Side-chain swaps in a minibinder against a Synechococcus STAS domain

A phenylalanine marks the binding site on the target, a STAS domain-containing protein from an unclassified Synechococcus. It lies on a largely helical surface, among aliphatic side chains bordered by polar and charged ones. All structures and outcomes described here were computed, and none was confirmed by experiment.

Target sequence: MSSVHVLSPTGILNGESGEALEEQIRTALESTTSPLLVDCSALTFMDSSGFGHLVVALKLARQQQRDLFLCGLSAQLLMVLQLTGTDKVFRMFESRQDCEDSLAATS

Starting binder: MISFFDDESSPKMRYLRKNMPQEEIDLFIKYNSKVLRMLTGDDDDDEMTDDEWKEFDELLDKAMAIVQQ

In silico complex, binder last:
């Protein structure tokens, strides 16, 4: 079983909750060396501002040569990524378990 | 680095090109390219300004509305 640091935002990912998620990621980058996973399964909707914060969060992780993955995206969240082409940039899994399985297979 | 707009594998982008004014498509592509450069690890710090984010947000919201119809 591989170790991954999981962040589980809920509800709507918008300007306010996106800023909070971004701060949680900054804190996690300081407090752990594990890959980060944003479990989106409890998110019902993402607006453009929430997307912007998710982009910044990925940039922060990459600047520190850290992995940040997504899982559990609803059709609405996936549509936003597809419209921006970022579905080809984010590494996404169907579930947290799939993410953990994938990391175990490549280590 | 590949440009996502050189990639014809995006049916939603093709639909948007048929259903949005060309000026808005051009701006969307411009800002979206900056977003993708931020993420693909190039050695620059070409970040979006607050005004650019606001304009991109409006364009993305419009694109979302068009695709959901």
């Amino acid at each position: 079983m591989s170790s991954v640091h999981v962040l589980s935002p809920t509800g709507i990912l918008n300007g306010e909750s996106g800023e909070a998620l971004e701060e949680q990621i900054r804190t996690a980058l300081e407090s752990t060396t594990s890959p980060l996973l944003v479990d989106c399964s409890a998110l019902t909707f993402m607006d453009s501002s929430g997307f912007g914060h998710l982009v910044v969060a990925l940039k922060l992780a990459r600047q520190q040569q850290r992995d940040l993955f997504l899982c559990g995206l609803s059709a609405q969240l996936l549509m936003v990524l597809q419209l921006t082409g970022t579905d080809k940039v984010f590494r996404m899994f169907e579930s947290r378990q799939d993410c953990e399985d994938s990391l175990a297979a490549t280590s | 680095m590949i440009s996502f707009f050189d990639d014809e594998s995006s049916p939603k982008m093709r639909y948007l090109r048929k259903n949005m004014p060309q000026e808005e498509i051009d701006l969307f592509i411009k800002y979206n390219s900056k977003v993708l450069r931020m993420l693909t690890g190039d050695d620059d710090d070409d970040e979006m300004t607050d005004d650019e984010w606001k304009e991109f947000d409006e364009l993305l919201d419009k694109a979302m509305a068009i695709v959901q119809q």

The 69-residue binder met the target mainly through its second and third helices. Each mutant was made from the best design so far and compared with it, and every swap refers to a binder position.

(1) With M64F, the predicted hold on the target loosened. In helix 3, methionine had rested against target M79 and V80. Phenylalanine kept V80 and reached D47 and L83, but binder F56 lost target F51 and binder L60 lost target T84. The rigid ring probably disturbed the neighbouring packing, and the swap was dropped.

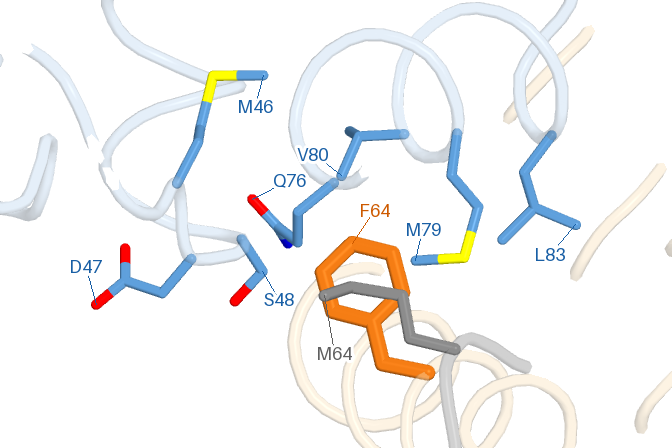
M64F near target D47, M79, V80 and L83, with the old side chain gray, the new one orange and target residues blue. Throughout, dashed lines are the polar contacts of just the one model drawn; a bond that most other predictions lack is treated as absent in the text.

(2) L60Q gave the target a far looser predicted partner. This helix 3 leucine had nestled among target S48, F51, L83 and T84, whereas the mutant could not be placed reliably on the target. A polar amide was presumably ill suited to so hydrophobic a setting.

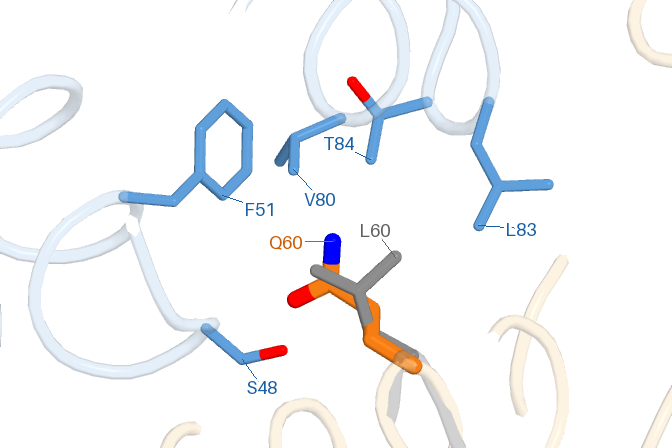
L60Q with target S48, F51, L83 and T84.

(3) In terms of predicted binding, N32F/L39I was a large step backward. Both positions lay in helix 2. Phenylalanine still touched target T84 but could not make asparagine's hydrogen bond to its backbone. Isoleucine preserved leucine's contacts with target V55, L58, V89 and R62, while binder K12 lost target L83. Either the missing bond or the altered shapes could have been responsible.

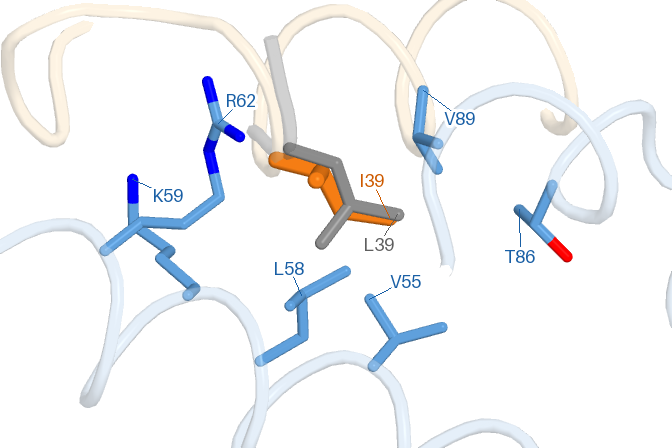
L39I with target V55, L58, R62 and V89.

(4) S9I/M13R amounted to a neutral change in modelled binding. Loop position 9 stayed clear of the target. In helix 1, arginine only grazed target Q82 through G85, where methionine had made no lasting contact. Such peripheral contact apparently added little, and the starting design was retained.

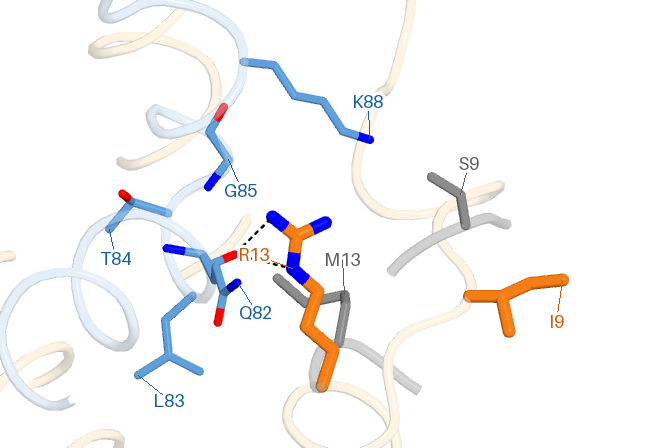
S9I and M13R with target Q82, L83, T84 and G85.

(5) The F4E mutant was predicted to bind more tightly than the best design so far. Phenylalanine in the N-terminal loop had leaned on target K88, but glutamate made no persistent contact, so a salt bridge was not the explanation. Binder F5 now met target G85, and the hydrogen bond from binder N32 moved from the backbone of target T84 to that of L83. The loop may have settled more favorably, and F4E was carried forward.

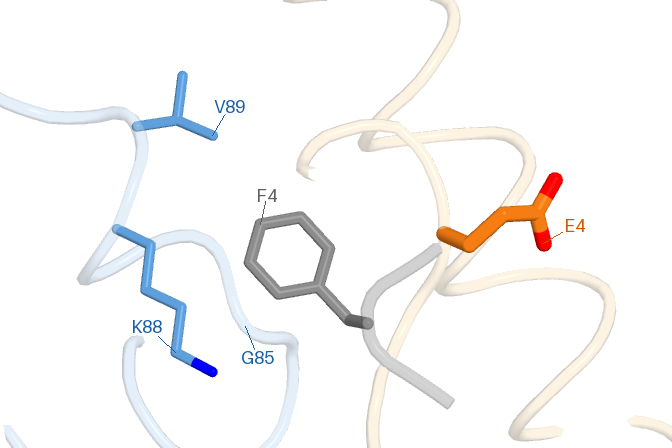
F4E with target G85, K88 and V89.

(6) With L39Y/L60M, the computed hold weakened greatly. Tyrosine kept target V55 and V89 but gave up L58, K59 and the backbone hydrogen bond to R62. Methionine kept target L83 while losing S48, F51 and T84. Each seemed to fit less fully than leucine, although their separate costs could not be resolved.

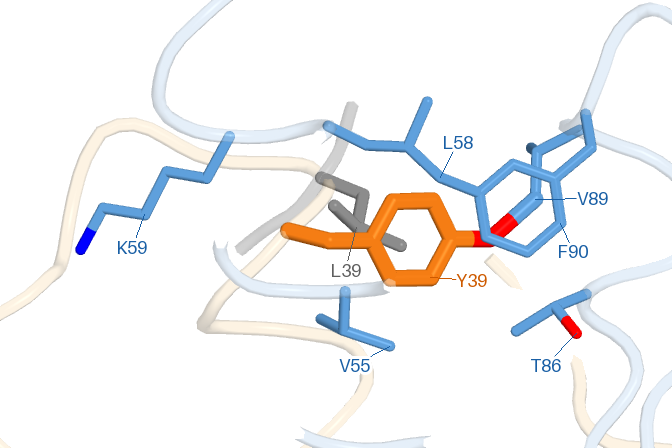
L39Y with target V55, L58, K59 and V89.

(7) D57S/V67I left the binder an essentially unchanged partner in the prediction. In helix 3, serine preserved the backbone hydrogen bond to target S48 without aspartate's packing there. Isoleucine stayed on target M79 but left L83. The lost contacts appeared dispensable, and neither swap was kept.

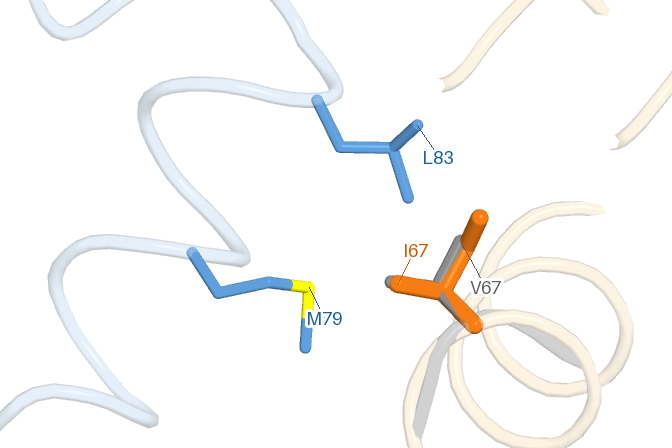
V67I with target M79 and L83.

(8) For predicted binding, S9Q was an improvement over the best design so far. Neither serine nor glutamine engaged the target steadily from this loop, and elsewhere binder V67 lost target L83. The contacts did not explain the gain. S9Q joined F4E.

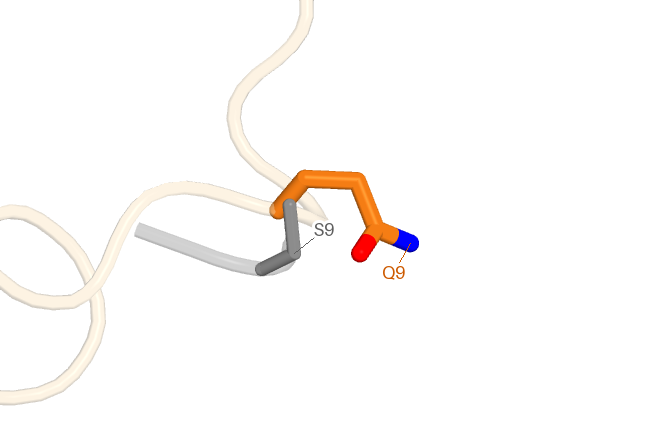
S9Q, with no target residue close enough to be drawn.

(9) K12Y/D57K counted as an upgrade to modelled binding. In helix 1, lysine had touched target M79 and L83 and hydrogen-bonded to Q82. Tyrosine did the same and also lay against Q82, plausibly because its ring offered a broad surface alongside a polar hydroxyl. Lysine at 57 maintained aspartate's contacts with target S48 and extended to S49. Neither swap could be credited alone, and both were carried forward.

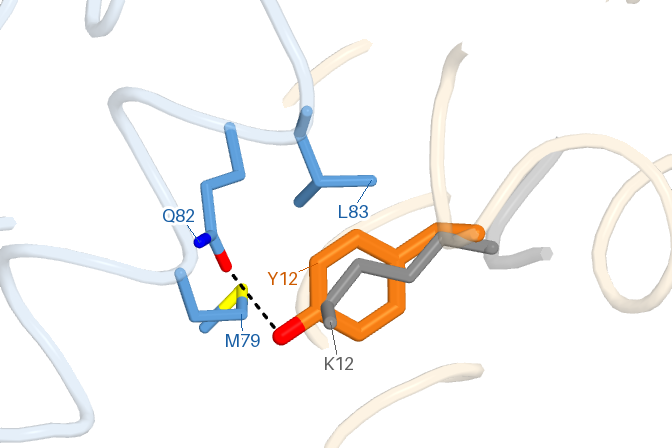
K12Y with target M79, Q82 and L83.

(10) The D44P mutant was expected to bind about as tightly as the best design so far. The loop aspartate had only brushed target K59 and Q63, and proline made no regular contact. Binder E47 lost its salt bridge to target K59, while binder M38 gained a backbone hydrogen bond to that lysine. These changes may have offset each other, and the swap was set aside.

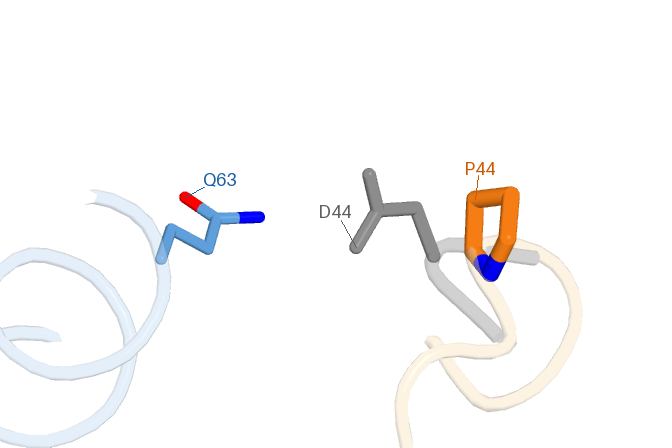
D44P near target Q63.

(11) With M1N, the predicted hold was essentially unchanged. Neither residue at the binder's N-terminus maintained contact with the target, which probably made its chemistry unimportant. Methionine stayed.

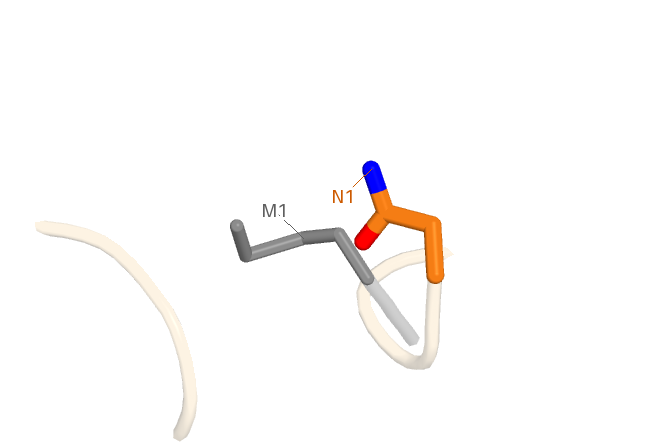
M1N, with no target residue near enough to be drawn.

(12) V67D presented the target with a looser partner in the model. Aspartate, like valine, lay against target M79 from late in helix 3, but neighbouring binder Q68 lost that methionine. Since isoleucine had been tolerated here alongside D57S, the likely fault was a charge placed against a nonpolar side chain.

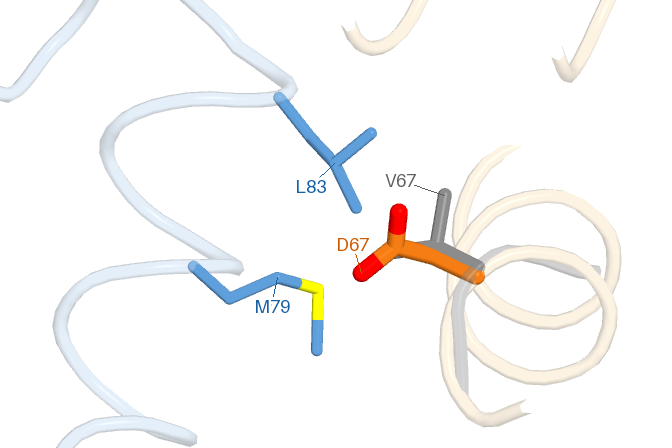
V67D with target M79 and L83.

(13) In terms of computed binding, M64I was neither a gain nor a loss. Methionine by now touched target D47, M79 and V80. Isoleucine exchanged M79 for F45, and binder D61 gained packing on target S48. Together with M64F, this suggested that the position accepted aliphatic side chains more readily than an aromatic ring. Methionine was retained.

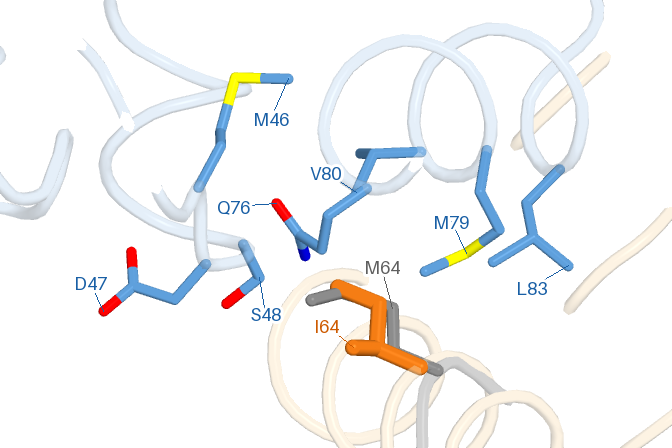
M64I with target D47, S48, M79 and V80.

(14) G41F/M64I was likewise neutral for predicted binding. Phenylalanine, like glycine, formed no stable contact from the loop after helix 2, while isoleucine again met target D47 and V80 without M79. The added ring apparently found nothing to pack against, and the pair was not adopted.

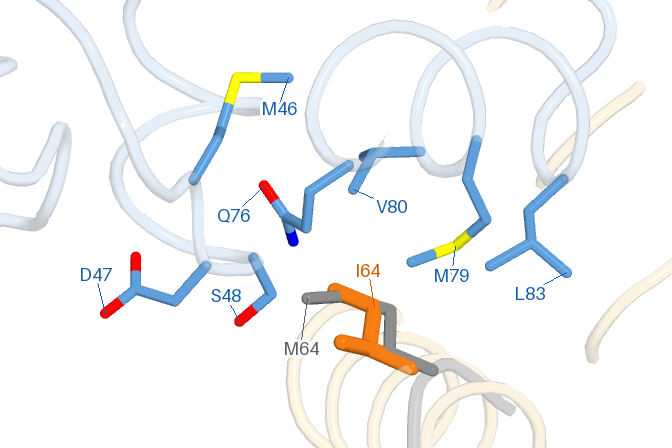
M64I with target D47, M79 and V80.

(15) The K57E mutant was modelled as binding about as tightly as the best design so far. Glutamate preserved lysine's contacts with target S48 and S49 and added a hydrogen bond to S49, while binder M38 lost target K59. Charge seemed to matter little beside these uncharged serines, so the earlier K12Y/D57K gain probably did not depend on a positive charge here. Lysine remained.

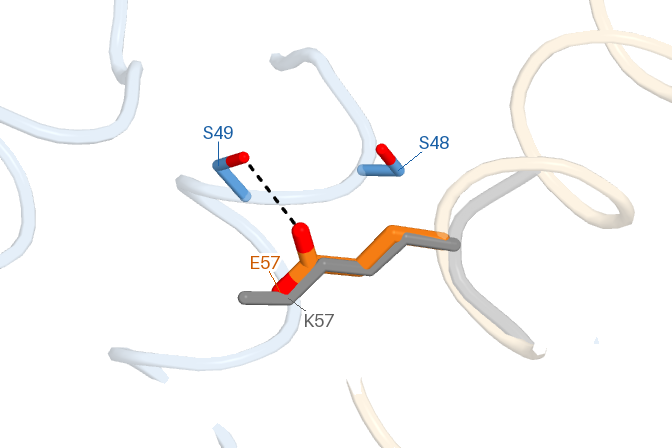
K57E with target S48 and S49.

(16) With A63K, the predicted hold loosened sharply. Both alanine and lysine touched target L83 from helix 3, but binder Y12 lost its packing on target Q82, and binder N32 shifted its hydrogen bond from the backbone of target L83 back to T84. A long, charged side chain probably crowded a space suited to a methyl group.

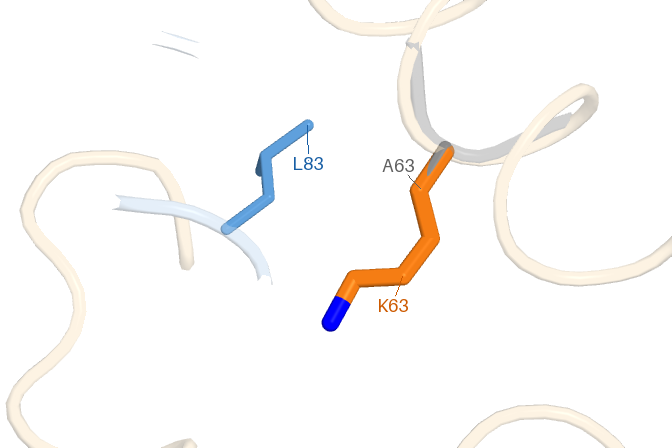
A63K with target L83.

(17) T40V made the binder a virtually unchanged partner in the prediction. Threonine at the end of helix 2 had rested on target V89, whereas the similarly sized valine only skimmed V89 and R62. The hydroxyl appeared to contribute little, and the swap was not kept.

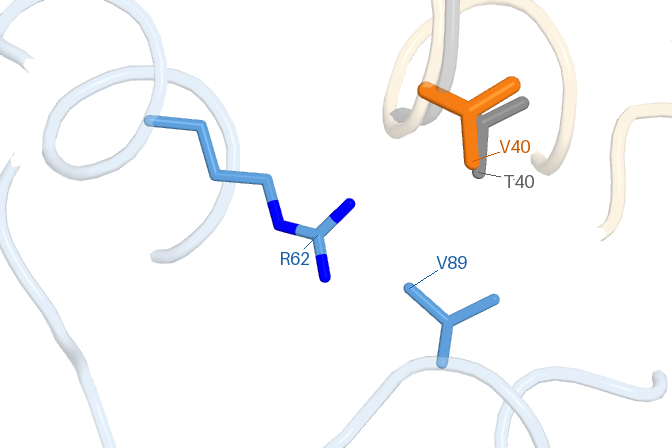
T40V with target R62 and V89.

The best design overall carried F4E/S9Q/K12Y/D57K. It was predicted to bind far better than the starting design, with a confidently modelled interface.

Final binder: MISEFDDEQSPYMRYLRKNMPQEEIDLFIKYNSKVLRMLTGDDDDDEMTDDEWKEFKELLDKAMAIVQQ

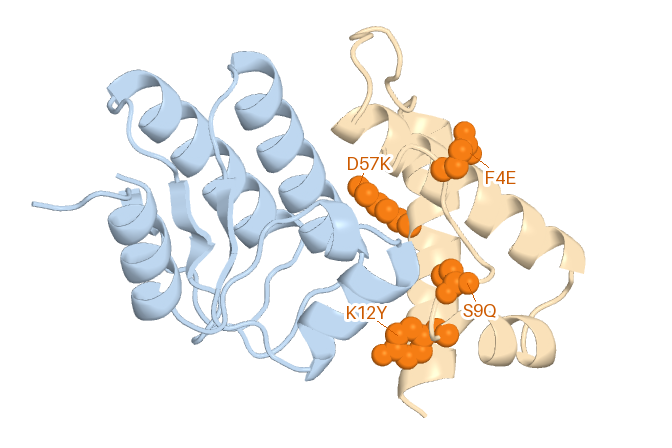
The whole final complex, with the target pale blue, the binder pale orange and side chains that differ from the start shown as orange spheres.

The predictions favored a close hydrophobic fit around target F51, M79, V80 and L83. This called for leucine at binder position 60, a small residue at 63, methionine or isoleucine at 64 and a nonpolar side chain at 67. On helix 2, they favored keeping L39 against target V55, L58 and V89, and N32 bonded to the target backbone, although both were varied only in paired swaps. Binder W53 and F56 also covered the hydrophobic surface but were never varied.

At the rim, the favored design placed tyrosine at 12 against target M79, Q82 and L83, with either charge tolerated at 57. Glutamate at 4 and glutamine at 9 helped without steady target contact. The changes to avoid, by these predictions, were glutamine at 60, lysine at 63, phenylalanine at 64, aspartate at 67 and the pairs N32F/L39I and L39Y/L60M.